# Nanobody substitutions against a DUF2147 domain-containing protein

The target, a DUF2147 domain-containing protein from Bacteroidota: MKYILTSIFLMLTIGIHAQSVTGKWQTIDDETGKVRSVVEIYSDNGKVFGKIIEITDKSRQDRVCEACTGSNKDKPILGMVIIKDLEKDDDEWEDGTILDPESGKVYKCYITLEETNKLKVRGFIGFSLLGRTQYWTRVQ

The starting nanobody, numbered sequentially along its chain: QVQLVESGGGLVQPGRSLRLSCAASGYISRSYDIAWYRQAPGKQRELVASIISGTNTEYADSVKGRFTISRDNGKNTVYLQMNSLKPEDTAVYYCNVDGDRYWGQGTQVTVSS

The two are predicted to dock like this:
Amino acid sequence: MKYILTSIFLMLTIGIHAQSVTGKWQTIDDETGKVRSVVEIYSDNGKVFGKIIEITDKSRQDRVCEACTGSNKDKPILGMVIIKDLEKDDDEWEDGTILDPESGKVYKCYITLEETNKLKVRGFIGFSLLGRTQYWTRVQ
Amino acid sequence: QVQLVESGGGLVQPGRSLRLSCAASGYISRSYDIAWYRQAPGKQRELVASIISGTNTEYADSVKGRFTISRDNGKNTVYLQMNSLKPEDTAVYYCNVDGDRYWGQGTQVTVSS
Repeated sequence: MKYILTSIFLMLTIGIHAQSVTGKWQTIDDETGKVRSVVEIYSDNGKVFGKIIEITDKSRQDRVCEACTGSNKDKPILGMVIIKDLEKDDDEWEDGTILDPESGKVYKCYITLEETNKLKVRGFIGFSLLGRTQYWTRVQ
Repeated sequence: QVQLVESGGGLVQPGRSLRLSCAASGYISRSYDIAWYRQAPGKQRELVASIISGTNTEYADSVKGRFTISRDNGKNTVYLQMNSLKPEDTAVYYCNVDGDRYWGQGTQVTVSS
């Protein structure tokens, strides 16, 4: 009799703890609005990173970052760490960078969890603090 | 590649209005920040107006209440409505998209009696 109540209680705790930016996120193509890739956001040593773990277009799986400079030059885009060194400050993860593999440009970056399954990703550059904003959807 | 072409500049008297247009050759995603800058002779380029994160407009203090930035998604065009123009608004005005990535060649605005 008492073990049935314990089993029901365990099942009710599933899904309560998905409240962070970590996890897998679908990115969008800025021009089409369609899913382009999956980025895994993870914590490492107190900082937050993002790695491309899937590219939706199968014909683009072997693409390299031709436009990149430095250590990312001509490296595979699949598996590339594109978000680096974000630090949590209140409800934002900021003071990091995001790399656009298409342009090779590195932006200052912050991210915010607007809804449990909606991530705002803001990249900006230069003194103007202008750039672009995307919204990514959590992979369930 | 996106190419930007400004138009609508000219010579006007103080207190008049002008509307600047910025036509883009390619699609301007709602993800991109949009801005107008200006540069007066002998001065550094300054930010005049921007649309940030698709919806948030910001203005330099010197133009707030007089200038309005907007976009027409159907026409792939960005606008700057400039009302109550002053001699101090005399400058070359530049359209900018996606931070430092895309710039127009500028259009001259001259406000003089």

All structures and effects described here come from prediction, and none was measured.

## Round 1: Y27H+D98N

The nanobody's Tyr27, in CDR1, rests against target Glu31, and its Asp98, in CDR3, forms a salt bridge with target Arg132. Replacing them with histidine and asparagine is computed to be unfavorable. The variant has no reliable pose, and neither substitution can be singled out as the cause. The starting design remains the parent.

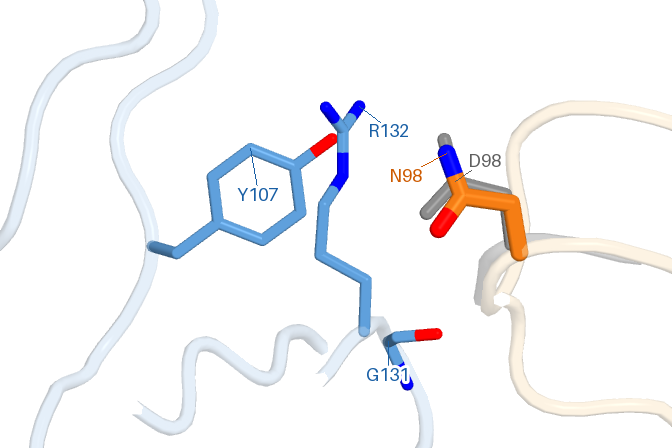
D98N superposed on the parent's pose near target Tyr107 and Arg132, with the old side chain gray, the new one orange and the target blue. In every panel, a dashed line is a polar contact in that particular model; the description keeps to bonds found in a majority of the models.

## Round 2: D33S

Asp33 in CDR1 forms a salt bridge with target Arg122, lies against Leu130 and Gly131, and hydrogen-bonds to the Gly131 backbone. With serine here, computed binding goes down, and the parent is kept. The variant cannot be placed with confidence, probably because a short, neutral side chain cannot replace the carboxylate's pairing with arginine.

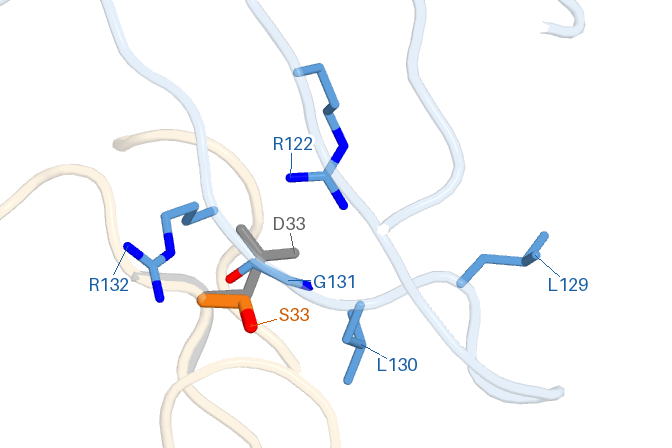
D33S superposed on the parent's pose, with target Arg122, Leu130 and Gly131.

## Round 3: Y32D+D100L

Tyr32 in CDR1 leans on target Arg132, while Asp100 in CDR3 pairs with target Lys105 and touches Ile125. The double variant is inferior by the score and is dropped. No dependable pose emerges; the loss of the aromatic ring, the salt bridge or both could be responsible.

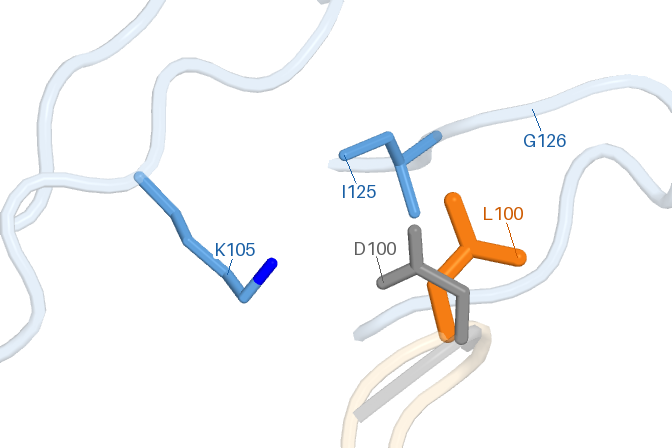
D100L superposed on the parent's pose, with target Lys105 and Ile125.

## Round 4: Y27F

This substitution removes only the hydroxyl of Tyr27, the CDR1 residue beside target Glu31. Computed binding goes up, and the variant becomes the parent. Phe27 contacts both Asp30 and Glu31 of the target, which suggests that the plain ring fits this loop more closely.

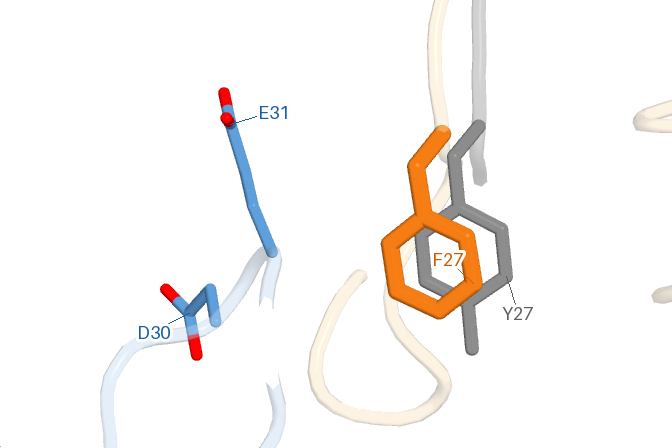
Y27F beside target Asp30 and Glu31.

## Round 5: S29H+D98G

Ser29 in CDR1 touches target Asp30, and Asp98 bonds to target Tyr107 and Arg132. The pair of substitutions is computed to be unfavorable and is discarded. His29 still meets Asp30, but Gly98 only grazes target Gly131. The nanobody's Asp100 also leaves target Ile125, and its Arg101 leaves Ser103 and Lys105. A looser CDR3 or the added bulk at position 29 might explain the decline.

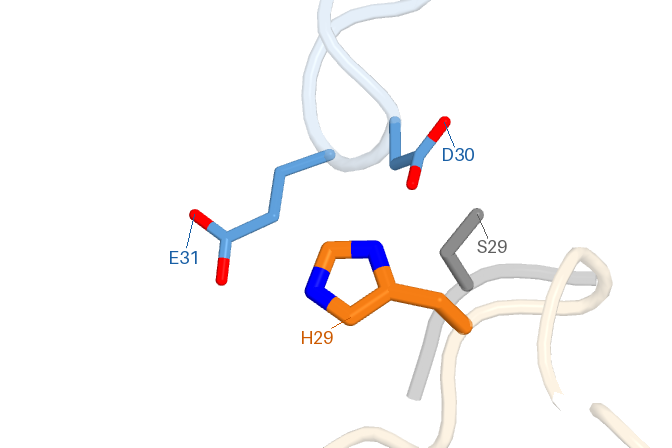
S29H beside target Asp30 and Glu31.

## Round 6: D98G+R101I

Asp98, bonded to target Tyr107 and Arg132, now changes together with Arg101. This CDR3 arginine pairs with target Asp100 and touches Ser103 and Lys105, but also lies near the like-charged Arg132. The result is superior by the score, and both substitutions are carried forward.

Gly98 makes little contact, Ile101 settles against target Tyr107, and the nanobody's Ser31 gains a hydrogen bond to Arg132. The Asp98 salt bridge is thus dispensable in this setting. Relief of charge repulsion may help, although the two effects are not separated.

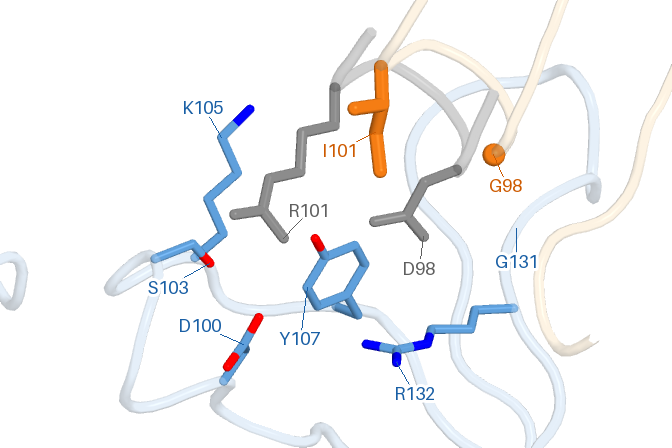
D98G+R101I with target Asp100, Lys105, Tyr107 and Arg132.

## Round 7: S53M+G99A

Ser53 in CDR2 hydrogen-bonds to target Thr133, and Gly99 in CDR3 only brushes target Ser128, Leu130 and Gly131. Together the substitutions are computed to be favorable, giving a new parent.

Met53 lies against target Arg122, and Ala99 meets Ile125 and Leu130, a plausible home for a methyl group. The nanobody's Asp100 gains bonds to target Lys105 and Tyr107, and its Ser31 trades Arg132 for the Thr133 backbone. Phe27 loses its contact with target Asp30, and Ser29 its hydrogen bond there. Added nonpolar contact at either site may contribute to the gain.

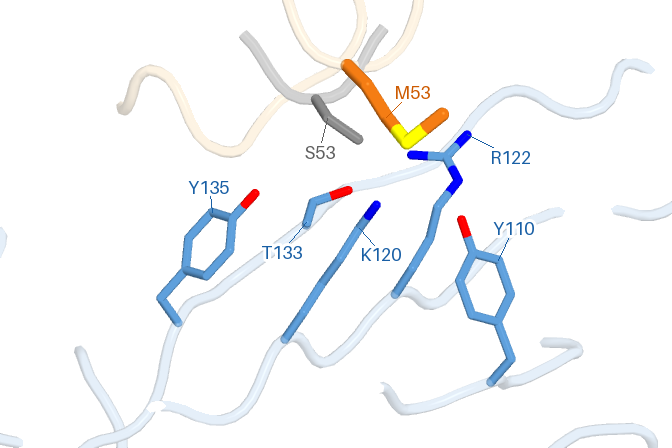
S53M with target Lys120, Arg122 and Thr133.

## Round 8: S29K+Y32H

In CDR1, Ser29 and Tyr32 both touch target Asp30, and the tyrosine also contacts Arg132. Computed binding goes down sharply, so the parent stands. No credible pose remains, even though lysine might seem suited to an acidic loop. Crowding at position 29 or a smaller ring at position 32 could be the reason.

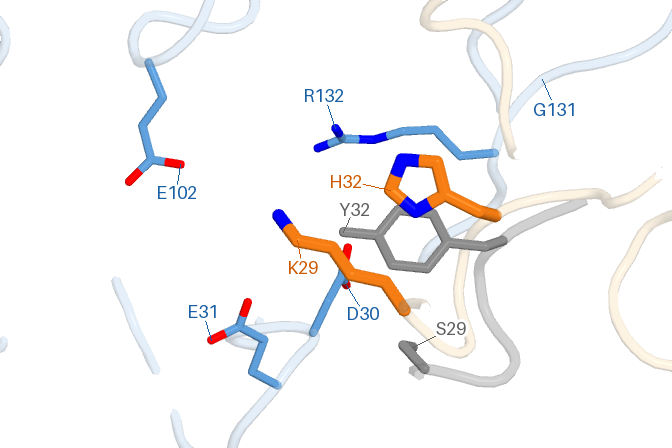
S29K+Y32H with target Asp30, Glu31 and Arg132.

## Round 9: I101R

This reversal restores arginine in place of Ile101, which in the current parent only skims target Tyr107 and Arg132. Computed binding is essentially unchanged, and isoleucine is retained. Arg101 makes only glancing contact with target Glu31 and Asp100. The position appears peripheral here, which weakens the case for charge repulsion in round 6.

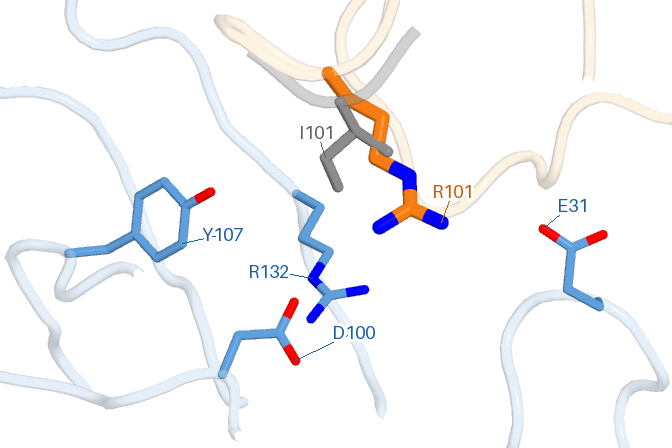
I101R with target Glu31, Asp100, Tyr107 and Arg132.

## Round 10: D100N

The nanobody's Asp100 forms a salt bridge with target Lys105, hydrogen-bonds to Tyr107 and touches Ile125. Asparagine is inferior by the score and is not adopted. It keeps only the Ile125 contact, and Ser31 loses a hydrogen bond to the target's Thr133 backbone. Because the two side chains are similar in shape, the negative charge is probably what matters.

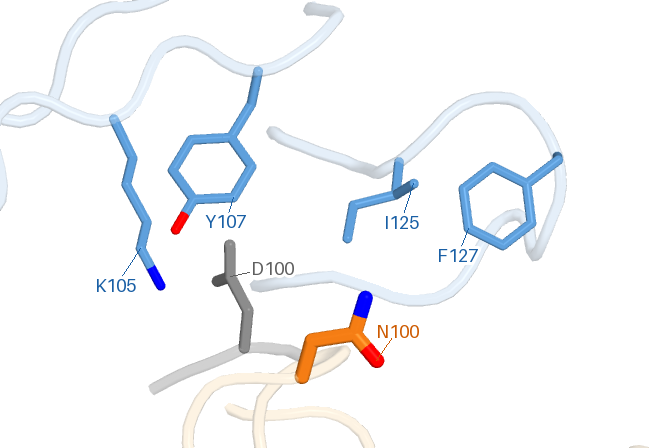
D100N with target Lys105, Tyr107 and Ile125.

## Round 11: M53I

Met53 in CDR2, which lies on target Arg122, becomes a shorter, branched residue. The substitution is computed to be favorable and enters the parent.

Ile53 rests on target Thr133 and hydrogen-bonds to it through its own backbone. Phe27 and Ser29 recover their interactions with target Asp30, while Ser31 loses a bond to the Thr133 backbone and both Ala99 and Asp100 leave target Ile125. The more rigid side chain may seat CDR2 better against the target strand.

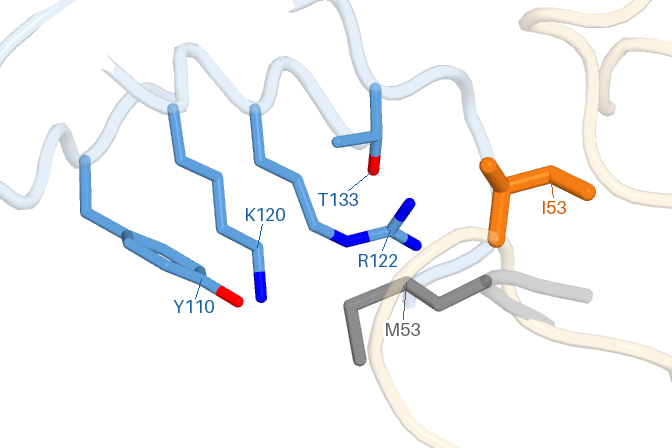
M53I with target Arg122 and Thr133.

## Round 12: S50T+D100E

Ser50 in CDR2 hardly reaches target Leu130, whereas Asp100 bonds to target Lys105 and Tyr107. Enlarging each by one carbon is computed to be strongly unfavorable, and neither change is kept. Thr50 does contact Leu130, but Glu100 finds no stable partner. Reach therefore seems to matter alongside charge at position 100, though threonine may share the blame.

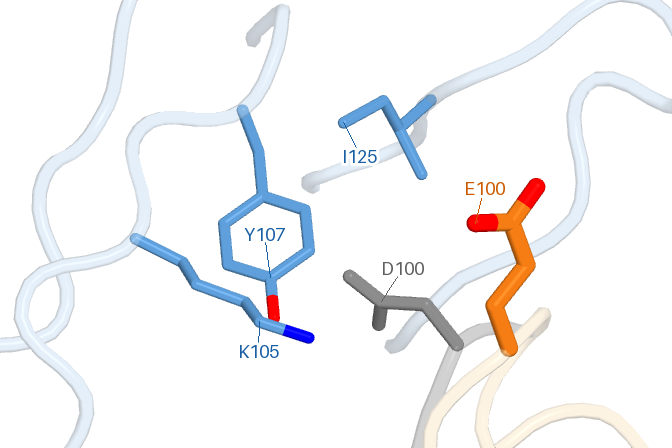
D100E with target Lys105, Tyr107 and Ile125.

## Round 13: S29Y

Ser29 in CDR1 touches and hydrogen-bonds to target Asp30. Tyrosine proves far inferior by the score, leaving the parent as it was. The ring contacts target Asp30 and Glu31, and the nanobody's Ala99 and Asp100 regain Ile125. However, the serine's hydrogen bond disappears and Phe27 loses Asp30, suggesting that bulk here disturbs the fit of CDR1.

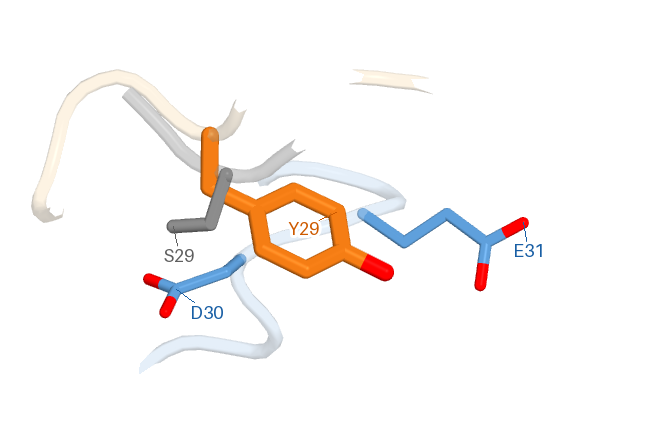
S29Y beside target Asp30 and Glu31.

## Round 14: D33Y

Tyrosine replaces Asp33, the CDR1 partner of target Arg122, Leu130 and Gly131. Computed binding goes down steeply, and the variant is set aside. It yields no trustworthy pose. Since serine also fared poorly, the missing carboxylate is a likely common cause, perhaps compounded here by crowding.

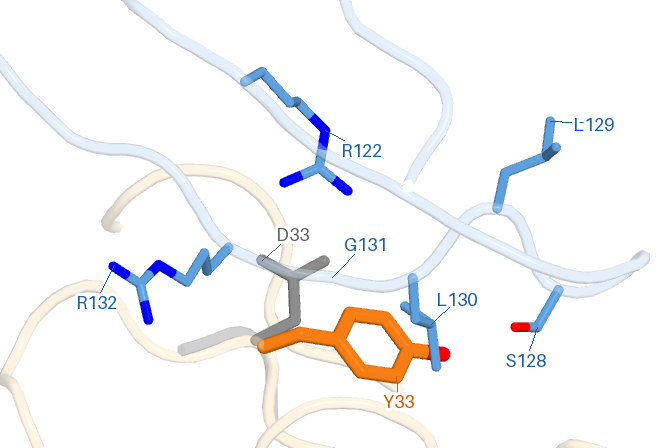
D33Y superposed on the parent's pose, with target Arg122, Leu130 and Gly131.

## Round 15: D33H+D100E

Both of these nanobody aspartates form salt bridges, Asp33 with target Arg122 and Asp100 with target Lys105. The combination is far inferior by the score and is rejected. Its placement is uncertain, which is consistent with disrupting two charged anchors, although their shares cannot be resolved.

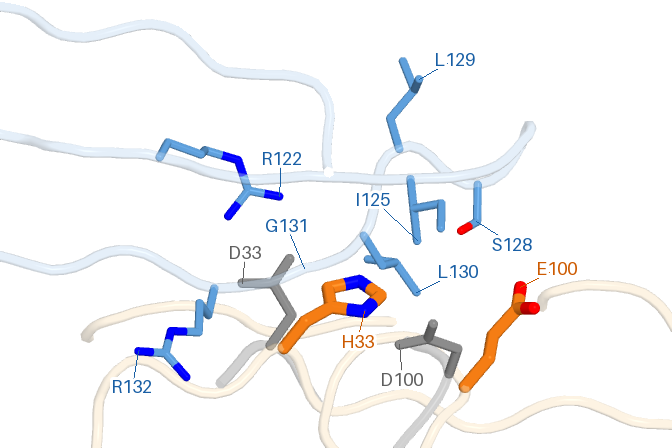
D33H+D100E superposed on the parent's pose, with target Arg122, Ile125 and Leu130.

## Round 16: F27W+D33W

Tryptophan takes the place of two CDR1 residues: Phe27, against target Asp30 and Glu31, and Asp33, paired with target Arg122. This is computed to be strongly unfavorable, and the parent is unchanged. No convincing pose is found. Losing Asp33 could suffice to explain this, so little is learned about Trp27.

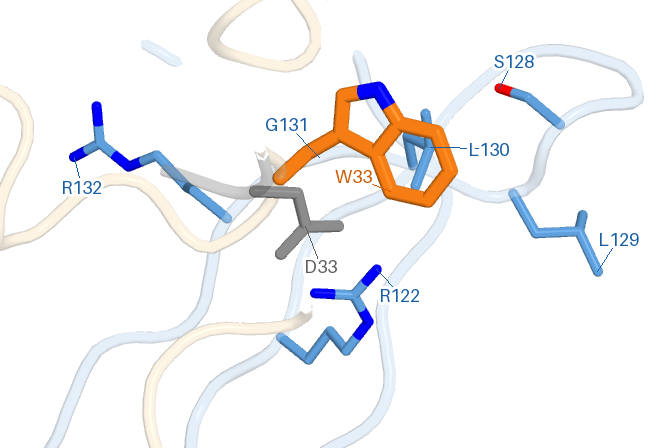
D33W superposed on the parent's pose, with target Arg122, Leu130 and Gly131.

## The resulting design and what the target favors

The best design is the round 11 variant, which carries Y27F+S53I+D98G+G99A+R101I. It is far superior to the start by the score, and its interface is predicted with confidence.

Its sequence: QVQLVESGGGLVQPGRSLRLSCAASGFISRSYDIAWYRQAPGKQRELVASIIIGTNTEYADSVKGRFTISRDNGKNTVYLQMNSLKPEDTAVYYCNVGADIYWGQGTQVTVSS

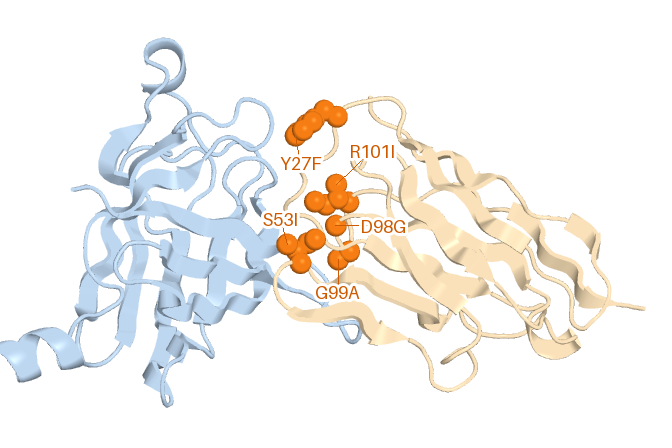
The final complex, with the target pale blue, the nanobody pale orange and the side chains that differ from the start as orange spheres.

The predictions favor two aspartate anchors on the nanobody: Asp33, facing target Arg122 and the Gly131 backbone, and Asp100, facing target Lys105 and Tyr107. At the target's Asp30–Glu31 loop, they favor phenylalanine at position 27 and a small hydrogen-bonding serine at 29. The nanobody's Ser31, never varied, bonds to target Asp30 and Thr133, while its Tyr32 lies against Arg132.

Nonpolar contacts complete the modelled interface. Target Leu130 is met by the nanobody's Tyr37, Ile52 and Ala99, and target Thr133 by Ile53, whose neighbor Gly54 bonds through its backbone to Lys120. Gly98 and Ala99 arrived only in paired substitutions, so their individual value is uncertain, and position 101 accepts either isoleucine or arginine.

The predictions argue against replacing Asp33, neutralizing Asp100 or putting a bulky residue at position 29. Lengthening Asp100 and replacing Tyr32 also appear unfavorable, although both were tested only alongside other substitutions.